# Fitting an antibody Fv to a DUF1508 domain

This site asks a binder to handle two kinds of chemistry at once. Its strands and loops expose lysines, arginines and acidic side chains right beside aromatic rings, so an antibody has to cover greasy surface without stranding the neighbouring charges. The target is a DUF1508 domain-containing protein from Cytophagales, possibly just one domain of it.

Target: MGKFKVFKSTVNQQYFFRFNASNGEQILSSEMYTTKQNCYNGIAAVKSRAPYDSAYLRIDNPLDYRFNMISTNYQVIARSSEGYTTKVNRENAIGVVKNEAPTAPIEDLS

Starting Fv: VH: EVQLVESGGGLIQPGGSLRLSCAASGFTLTKYRSSWVRQAPGKGLEWVSVIKVSGRIYYADSVKGRFTISRDNSKNTLYLQMSSLRAEDTAVYYCARTDDNDREYWGQGTMVTVSS VL: DIQMTQSPFTLSASVGDRVTITCRASQSIYIDLNWYQQKPGKAPKLLIYAAFVLQSGVPSRFSGSESGTDFTLTISSLQPEDFATYYCQQEWGITWTFGQGTKVEIK

Every structure here is a prediction, and every verdict on binding is inferred from those models rather than measured. Each mutant is built from the incumbent, the best design so far, and compared with it. Antibody residues carry VH or VL, unprefixed residues are the target's, and numbering is sequential along each chain.

## VL G93A

VL Gly93, in CDR-L3, only grazes Arg66. With alanine the design ranks worse. The marginal contact persists, while VH Asp100 loses its salt bridge to Arg18. The added methyl may disturb the loop, but the local contacts don't explain it.

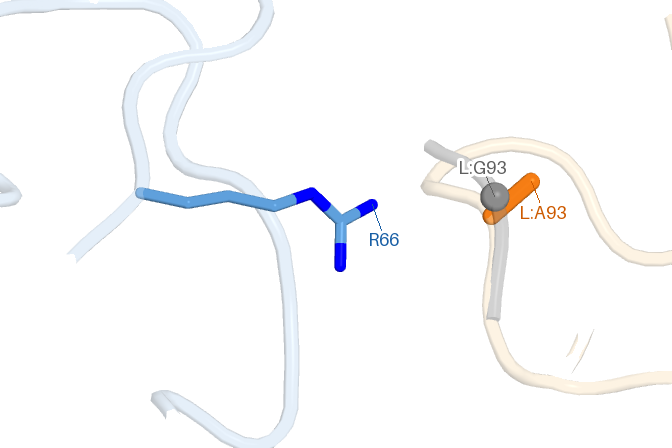
VL G93A beside Arg66, with the old side chain gray, the new one orange and target residues blue. Only one of the repeated predictions is pictured each time, with dashes for its possible hydrogen bonds; the text goes by what most predictions agree on, which may be fewer bonds.

## VH K52H / VL I94K

VH Lys52, in CDR-H2, pairs with Glu82, and VL Ile94, in CDR-L3, rests against Asp64, Gly83, Tyr84 and Thr85. The modelled interface deteriorates sharply, leaving no reliable placement. Histidine is shorter and mostly neutral, and lysine puts charge into a packing site, so either could be responsible.

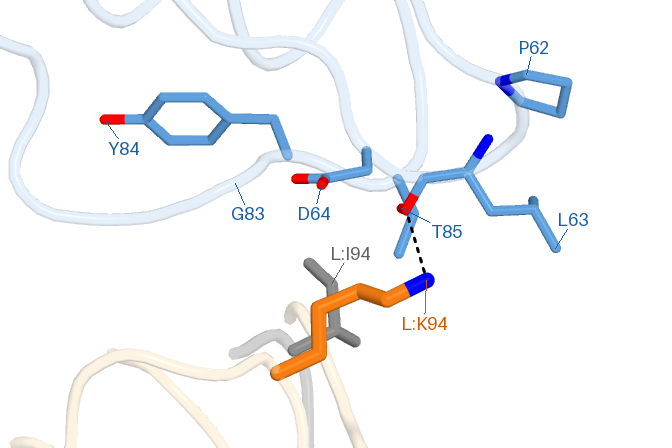
VL I94K near Asp64, Gly83, Tyr84 and Thr85.

## VL Y30Q

VL Tyr30, in CDR-L1, lies against Arg79. The mutant is expected to be a much weaker binder and cannot be docked with confidence. Aromatic rings stack well with arginine, and glutamine probably cannot replace that surface.

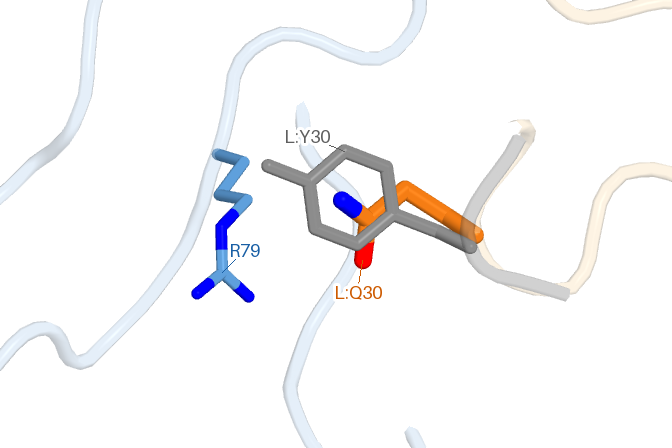
VL Y30Q beside Arg79.

## VH S54V/D100W

VH Ser54, in CDR-H2, hydrogen-bonds to Glu25. VH Asp100, in CDR-H3, pairs with Arg18 and hydrogen-bonds to Gln26. This combination ranks worse. Both replacements still touch those partners, and VH Val53 now reaches Glu25, but packing apparently fails to repay the lost polar bonds.

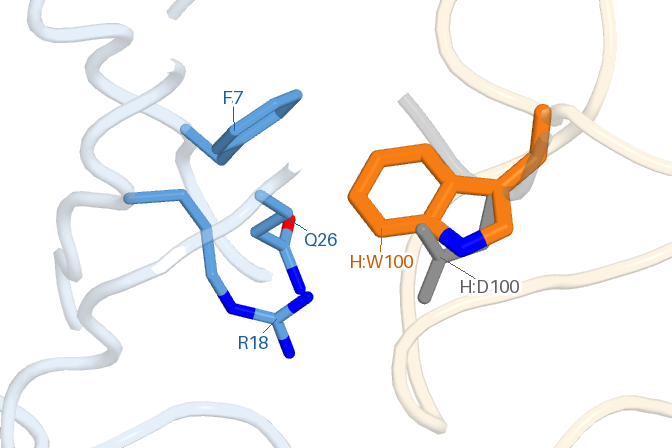
VH D100W with Phe7, Arg18 and Gln26.

## VL G93W/I94L

VL Gly93 skims Arg66, while VL Ile94 covers Asp64 and the Gly83 to Thr85 loop. The mutant ranks far worse, with no trustworthy binding mode. Tryptophan could crowd a position where even alanine costs something, though leucine's different branching may also contribute.

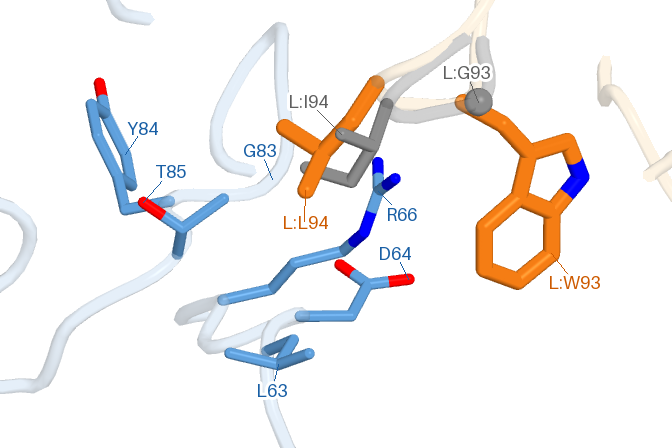
VL G93W/I94L overlaid on the earlier design's pose, near Asp64, Arg66 and Tyr84.

## VH R56G

VH Arg56, in CDR-H2, bridges Glu25 and Glu82 and leans on Tyr84 and Asn89. A much weaker binder is expected, and its orientation is uncertain. Glycine presumably leaves both carboxylates short of a positive partner.

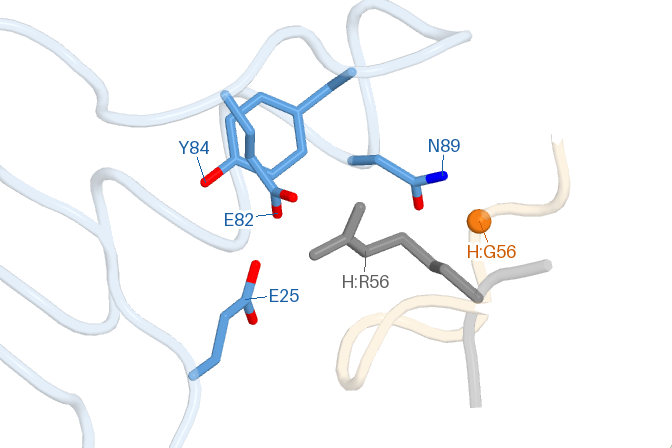
VH R56G among Glu25, Glu82, Tyr84 and Asn89.

## VL W92L

VL Trp92, in CDR-L3, lies along Arg66 and also hydrogen-bonds to it through the backbone. With leucine, the modelled interface deteriorates severely and no convincing complex emerges. Leucine has the same backbone groups, so the broad indole is probably what matters.

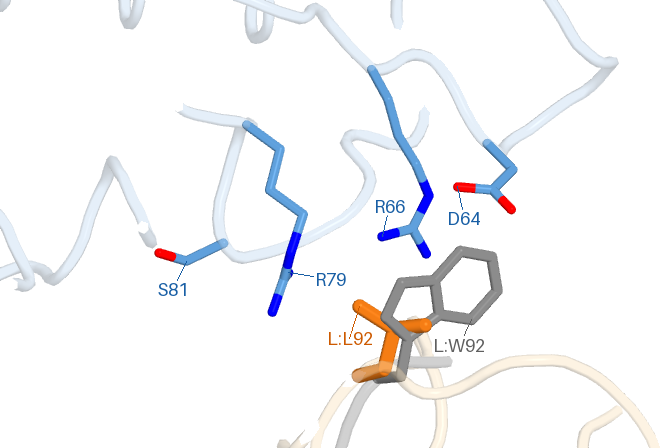
VL W92L near Asp64, Arg66 and Arg79.

## VL Y30F

This substitution removes only the hydroxyl from VL Tyr30, the ring against Arg79. The design ranks far worse. Phenylalanine still meets Arg79, so the contacts don't explain the drop. Together with the glutamine result, it suggests that the whole phenol is needed.

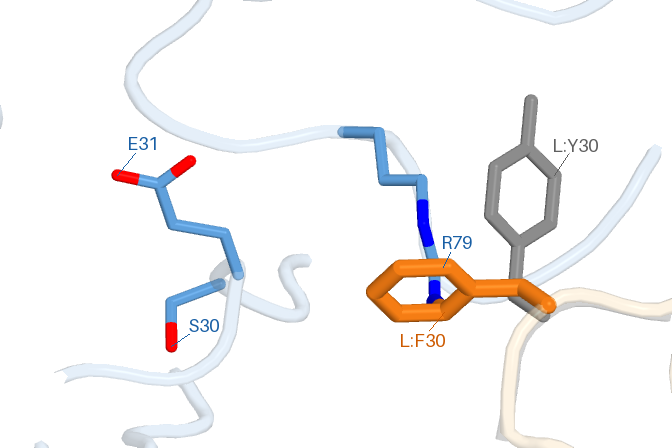
VL Y30F with Ser30, Glu31 and Arg79.

## VH T30R / VL I94V

VH Thr30, in CDR-H1, has no lasting target contact, whereas VL Ile94 touches Asp64 and the Gly83 to Thr85 loop. The pair is expected to be a weaker binder. The arginine finds no partner and valine retains only Gly83, making lost coverage the likelier cause.

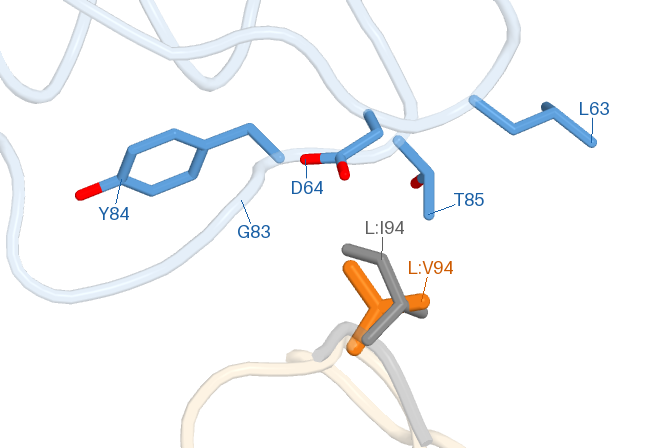
VL I94V near Asp64, Gly83, Tyr84 and Thr85.

## VH D100E / VL Y49F

VH Asp100 engages Arg18 and Gln26, and the framework residue VL Tyr49 sits against Phe7. The modelled interface improves, and this mutant becomes the incumbent. The glutamate gives up Arg18 and only brushes Gly24 and Gln26, while phenylalanine stays on Phe7. VL Val53 now also reaches Phe7, and VH Val53 gains packing and a backbone hydrogen bond with Glu25. The Fv may be seating better, but neither substitution can be credited alone.

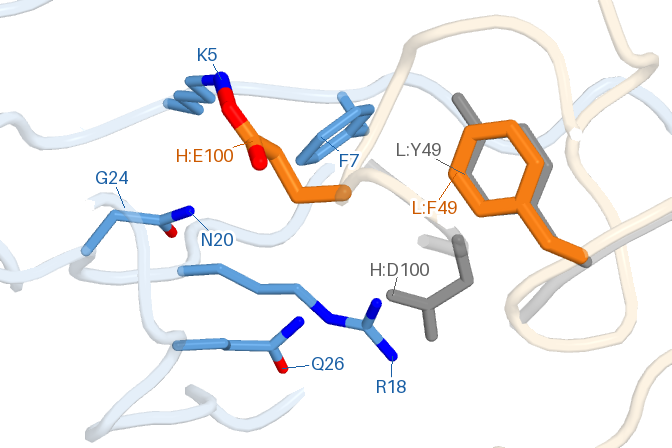
VH D100E / VL Y49F around Lys5, Phe7, Arg18 and Gln26.

## VH R56G/E100Q

VH Arg56 holds Glu25 and Glu82, and VH Glu100 lightly touches Gly24 and Gln26. The result ranks worse. Glycine makes no stable contact, VH Ser54 loses its bonds to Glu25, and VL Ile94 leaves Thr85. The glutamine and VH Asn101 both engage Gln26, but that seems too little to offset a loosened CDR-H2.

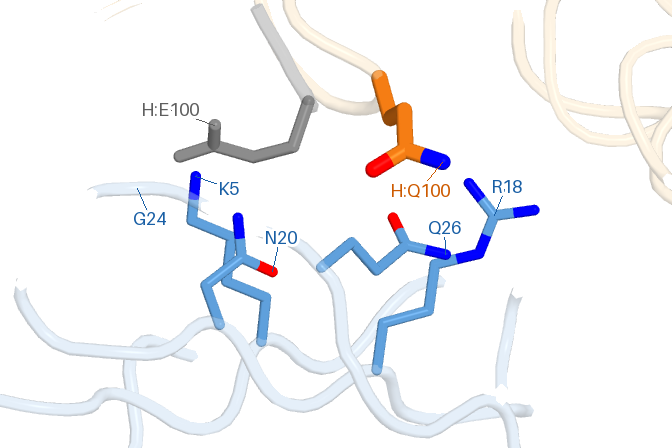
VH E100Q near Lys5, Gly24 and Gln26.

## VL A50L/F52Y

In CDR-L2, VL Ala50 abuts Phe16, and VL Phe52 contacts Ser9 and Met32. This mutant is expected to be a far weaker binder, and its placement is unreliable. Both substitutions add bulk, so either might overfill a close-fitting patch.

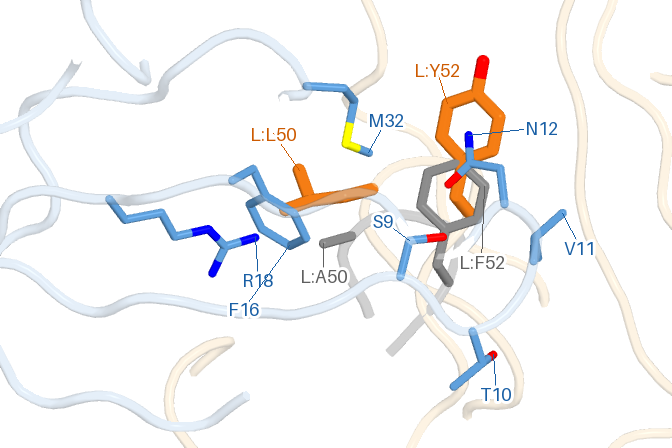
VL A50L/F52Y around Ser9, Phe16 and Met32.

## VH K52Y/E100D

VH Lys52 pairs with Glu82, while VH Glu100, near Gly24 and Gln26, returns to aspartate. The design ranks much worse and settles into no dependable pose. The starting Fv docks with that aspartate, which casts suspicion on losing the lysine, although it is never changed alone.

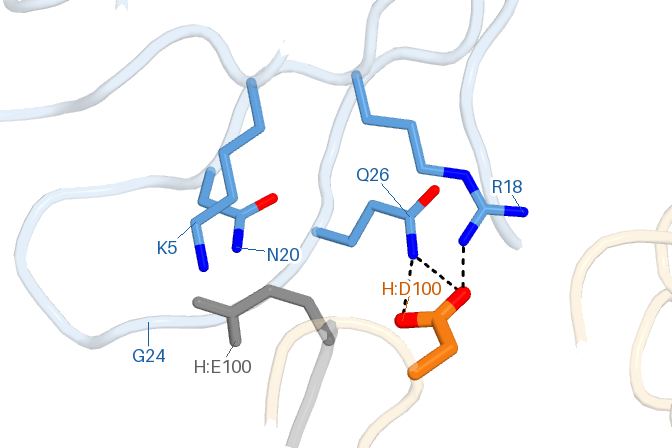
VH E100D near Lys5, Arg18, Gly24 and Gln26.

## VL V53I

VL Val53, in CDR-L2, touches Phe7 and Phe16. Isoleucine is expected to make a stronger binder and is carried forward. It keeps both partners, and its extra carbon plausibly fills the space beside the rings more completely.

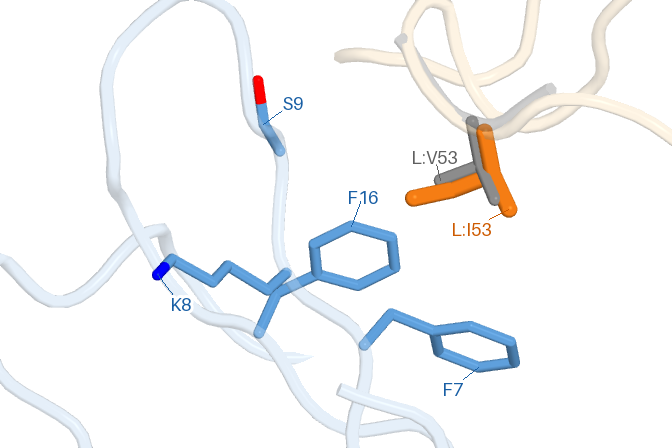
VL V53I beside Phe7 and Phe16.

## VH R103S / VL I31N

VH Arg103, in CDR-H3, has no persistent target contact, and VL Ile31, in CDR-L1, rests on Phe16. The mutant ranks better and takes over as incumbent. The asparagine hydrogen-bonds to Arg79, the serine stays clear of the target, and VH Asp102 replaces VL Asp32 as Arg18's partner. The new bond could help, as could removing positive charge near a basic surface, but their effects are not separated.

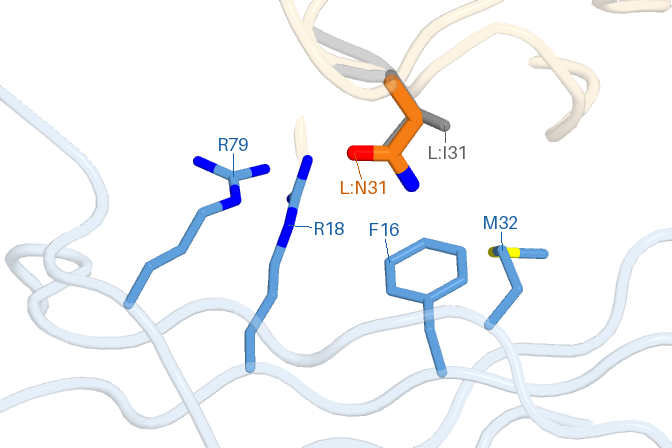
VL I31N with Phe16, Arg18 and Arg79.

## VH V53T / VL F49W

VH Val53, in CDR-H2, contacts Asn23 and Glu25, and VL Phe49 meets Phe7. The modelled interface deteriorates markedly. Yet threonine adds hydrogen bonds to Glu25 and the Asn23 backbone, and tryptophan reaches Arg18, which gains salt bridges from VH Glu100 and VL Asp32. Meanwhile VH Glu100 loses Gly24 and its backbone bond to Lys5, and VH Tyr58 loses its bond to Glu82. The new contacts may come at the cost of the overall fit.

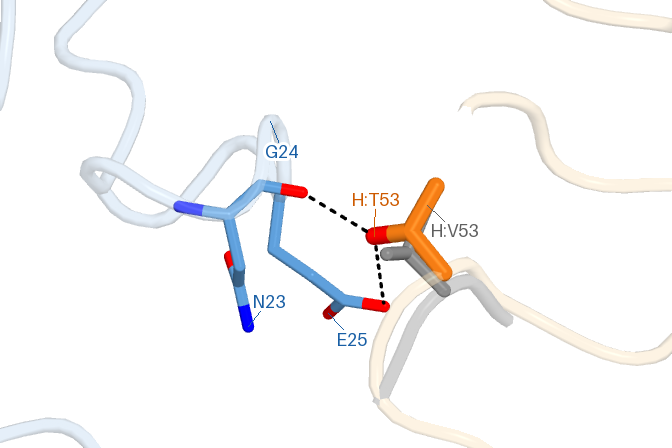
VH V53T beside Asn23, Gly24 and Glu25.

## VH N101K

VH Asn101, in CDR-H3, hydrogen-bonds to Lys5. With lysine here, the design is expected to be a much weaker binder. The new side chain contacts Leu109 instead, and again VH Glu100 loses Gly24 and its backbone bond to Lys5, and VH Tyr58 its bond to Glu82. Repulsion from Lys5 is a plausible cause.

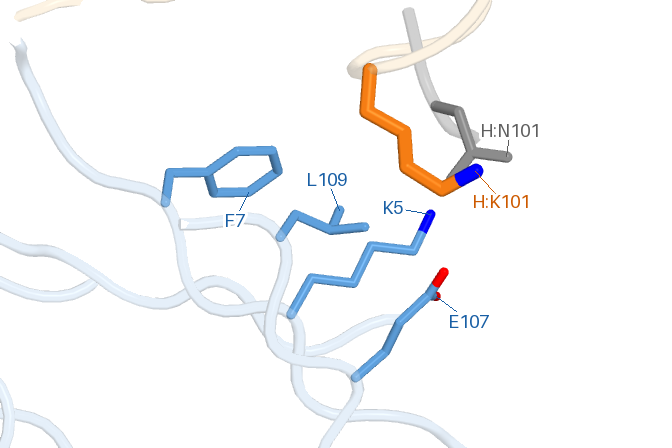
VH N101K near Lys5, Phe7 and Leu109.

## VL A50G/I94H

VL Ala50 touches Phe16, and VL Ile94 covers Asp64, Gly83 and Thr85. The mutant ranks far worse. Histidine keeps those partners and adds a bond to the Gly83 backbone, but glycine leaves Phe16. Farther away, VH Val53 loses Glu25 and VH Arg56 loses Asn89. A gap over Phe16 or a shift forced by the histidine could be responsible.

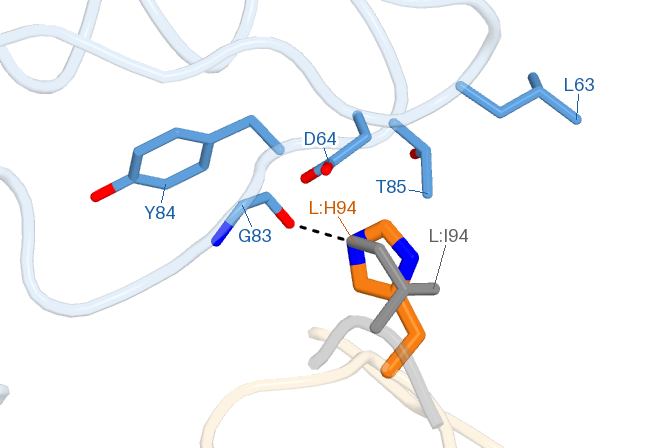
VL I94H near Asp64, Gly83 and Thr85.

## The resulting Fv and what this target wants

The best design carries VH D100E/R103S and VL I31N/Y49F/V53I. It ranks far better than the start, with a confidently predicted interface.

Final Fv: VH: EVQLVESGGGLIQPGGSLRLSCAASGFTLTKYRSSWVRQAPGKGLEWVSVIKVSGRIYYADSVKGRFTISRDNSKNTLYLQMSSLRAEDTAVYYCARTDENDSEYWGQGTMVTVSS VL: DIQMTQSPFTLSASVGDRVTITCRASQSIYNDLNWYQQKPGKAPKLLIFAAFILQSGVPSRFSGSESGTDFTLTISSLQPEDFATYYCQQEWGITWTFGQGTKVEIK

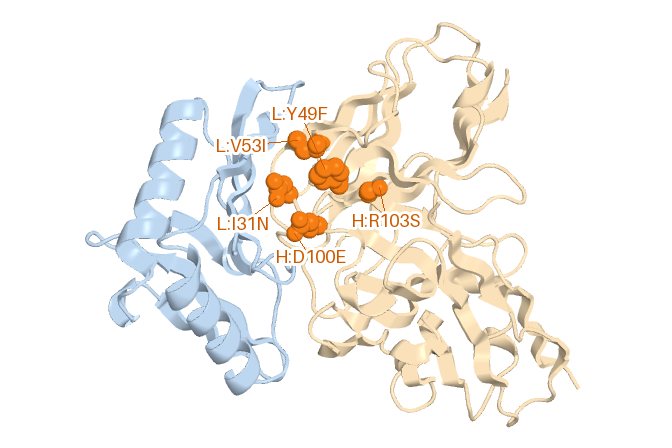
The final complex, with the target pale blue, the Fv pale orange and side chains changed from the start as orange spheres.

The predictions favor matching charge patch by patch. Glu25 and Glu82 take long cations at VH 52 and 56, supported by hydrogen bonds from VH Ser54 and VH Tyr58. The basic strands suit an acidic or neutral polar CDR-H3: VH Glu100 ends up paired with Lys3 and Lys5, VH Asn101 bonds to Lys5, and VH Asp102 pairs with Arg18.

Arg66 and Arg79 favor large aromatics, specifically VL Trp92 and VL Tyr30, with VL Asn31 and VL Asp32 as polar partners for Arg79. Phe7 and Phe16 suit closely fitted nonpolar side chains, namely VL Phe49, VL Ala50 and VL Ile53.

The models argue against adding positive charge beside Lys5, stripping it from CDR-H2, or enlarging VL Gly93. Every mutant that changes VL Ala50 or VL Ile94 also ranks worse, though always alongside another substitution. Extra hydrogen bonds are not favored when established contacts elsewhere give way.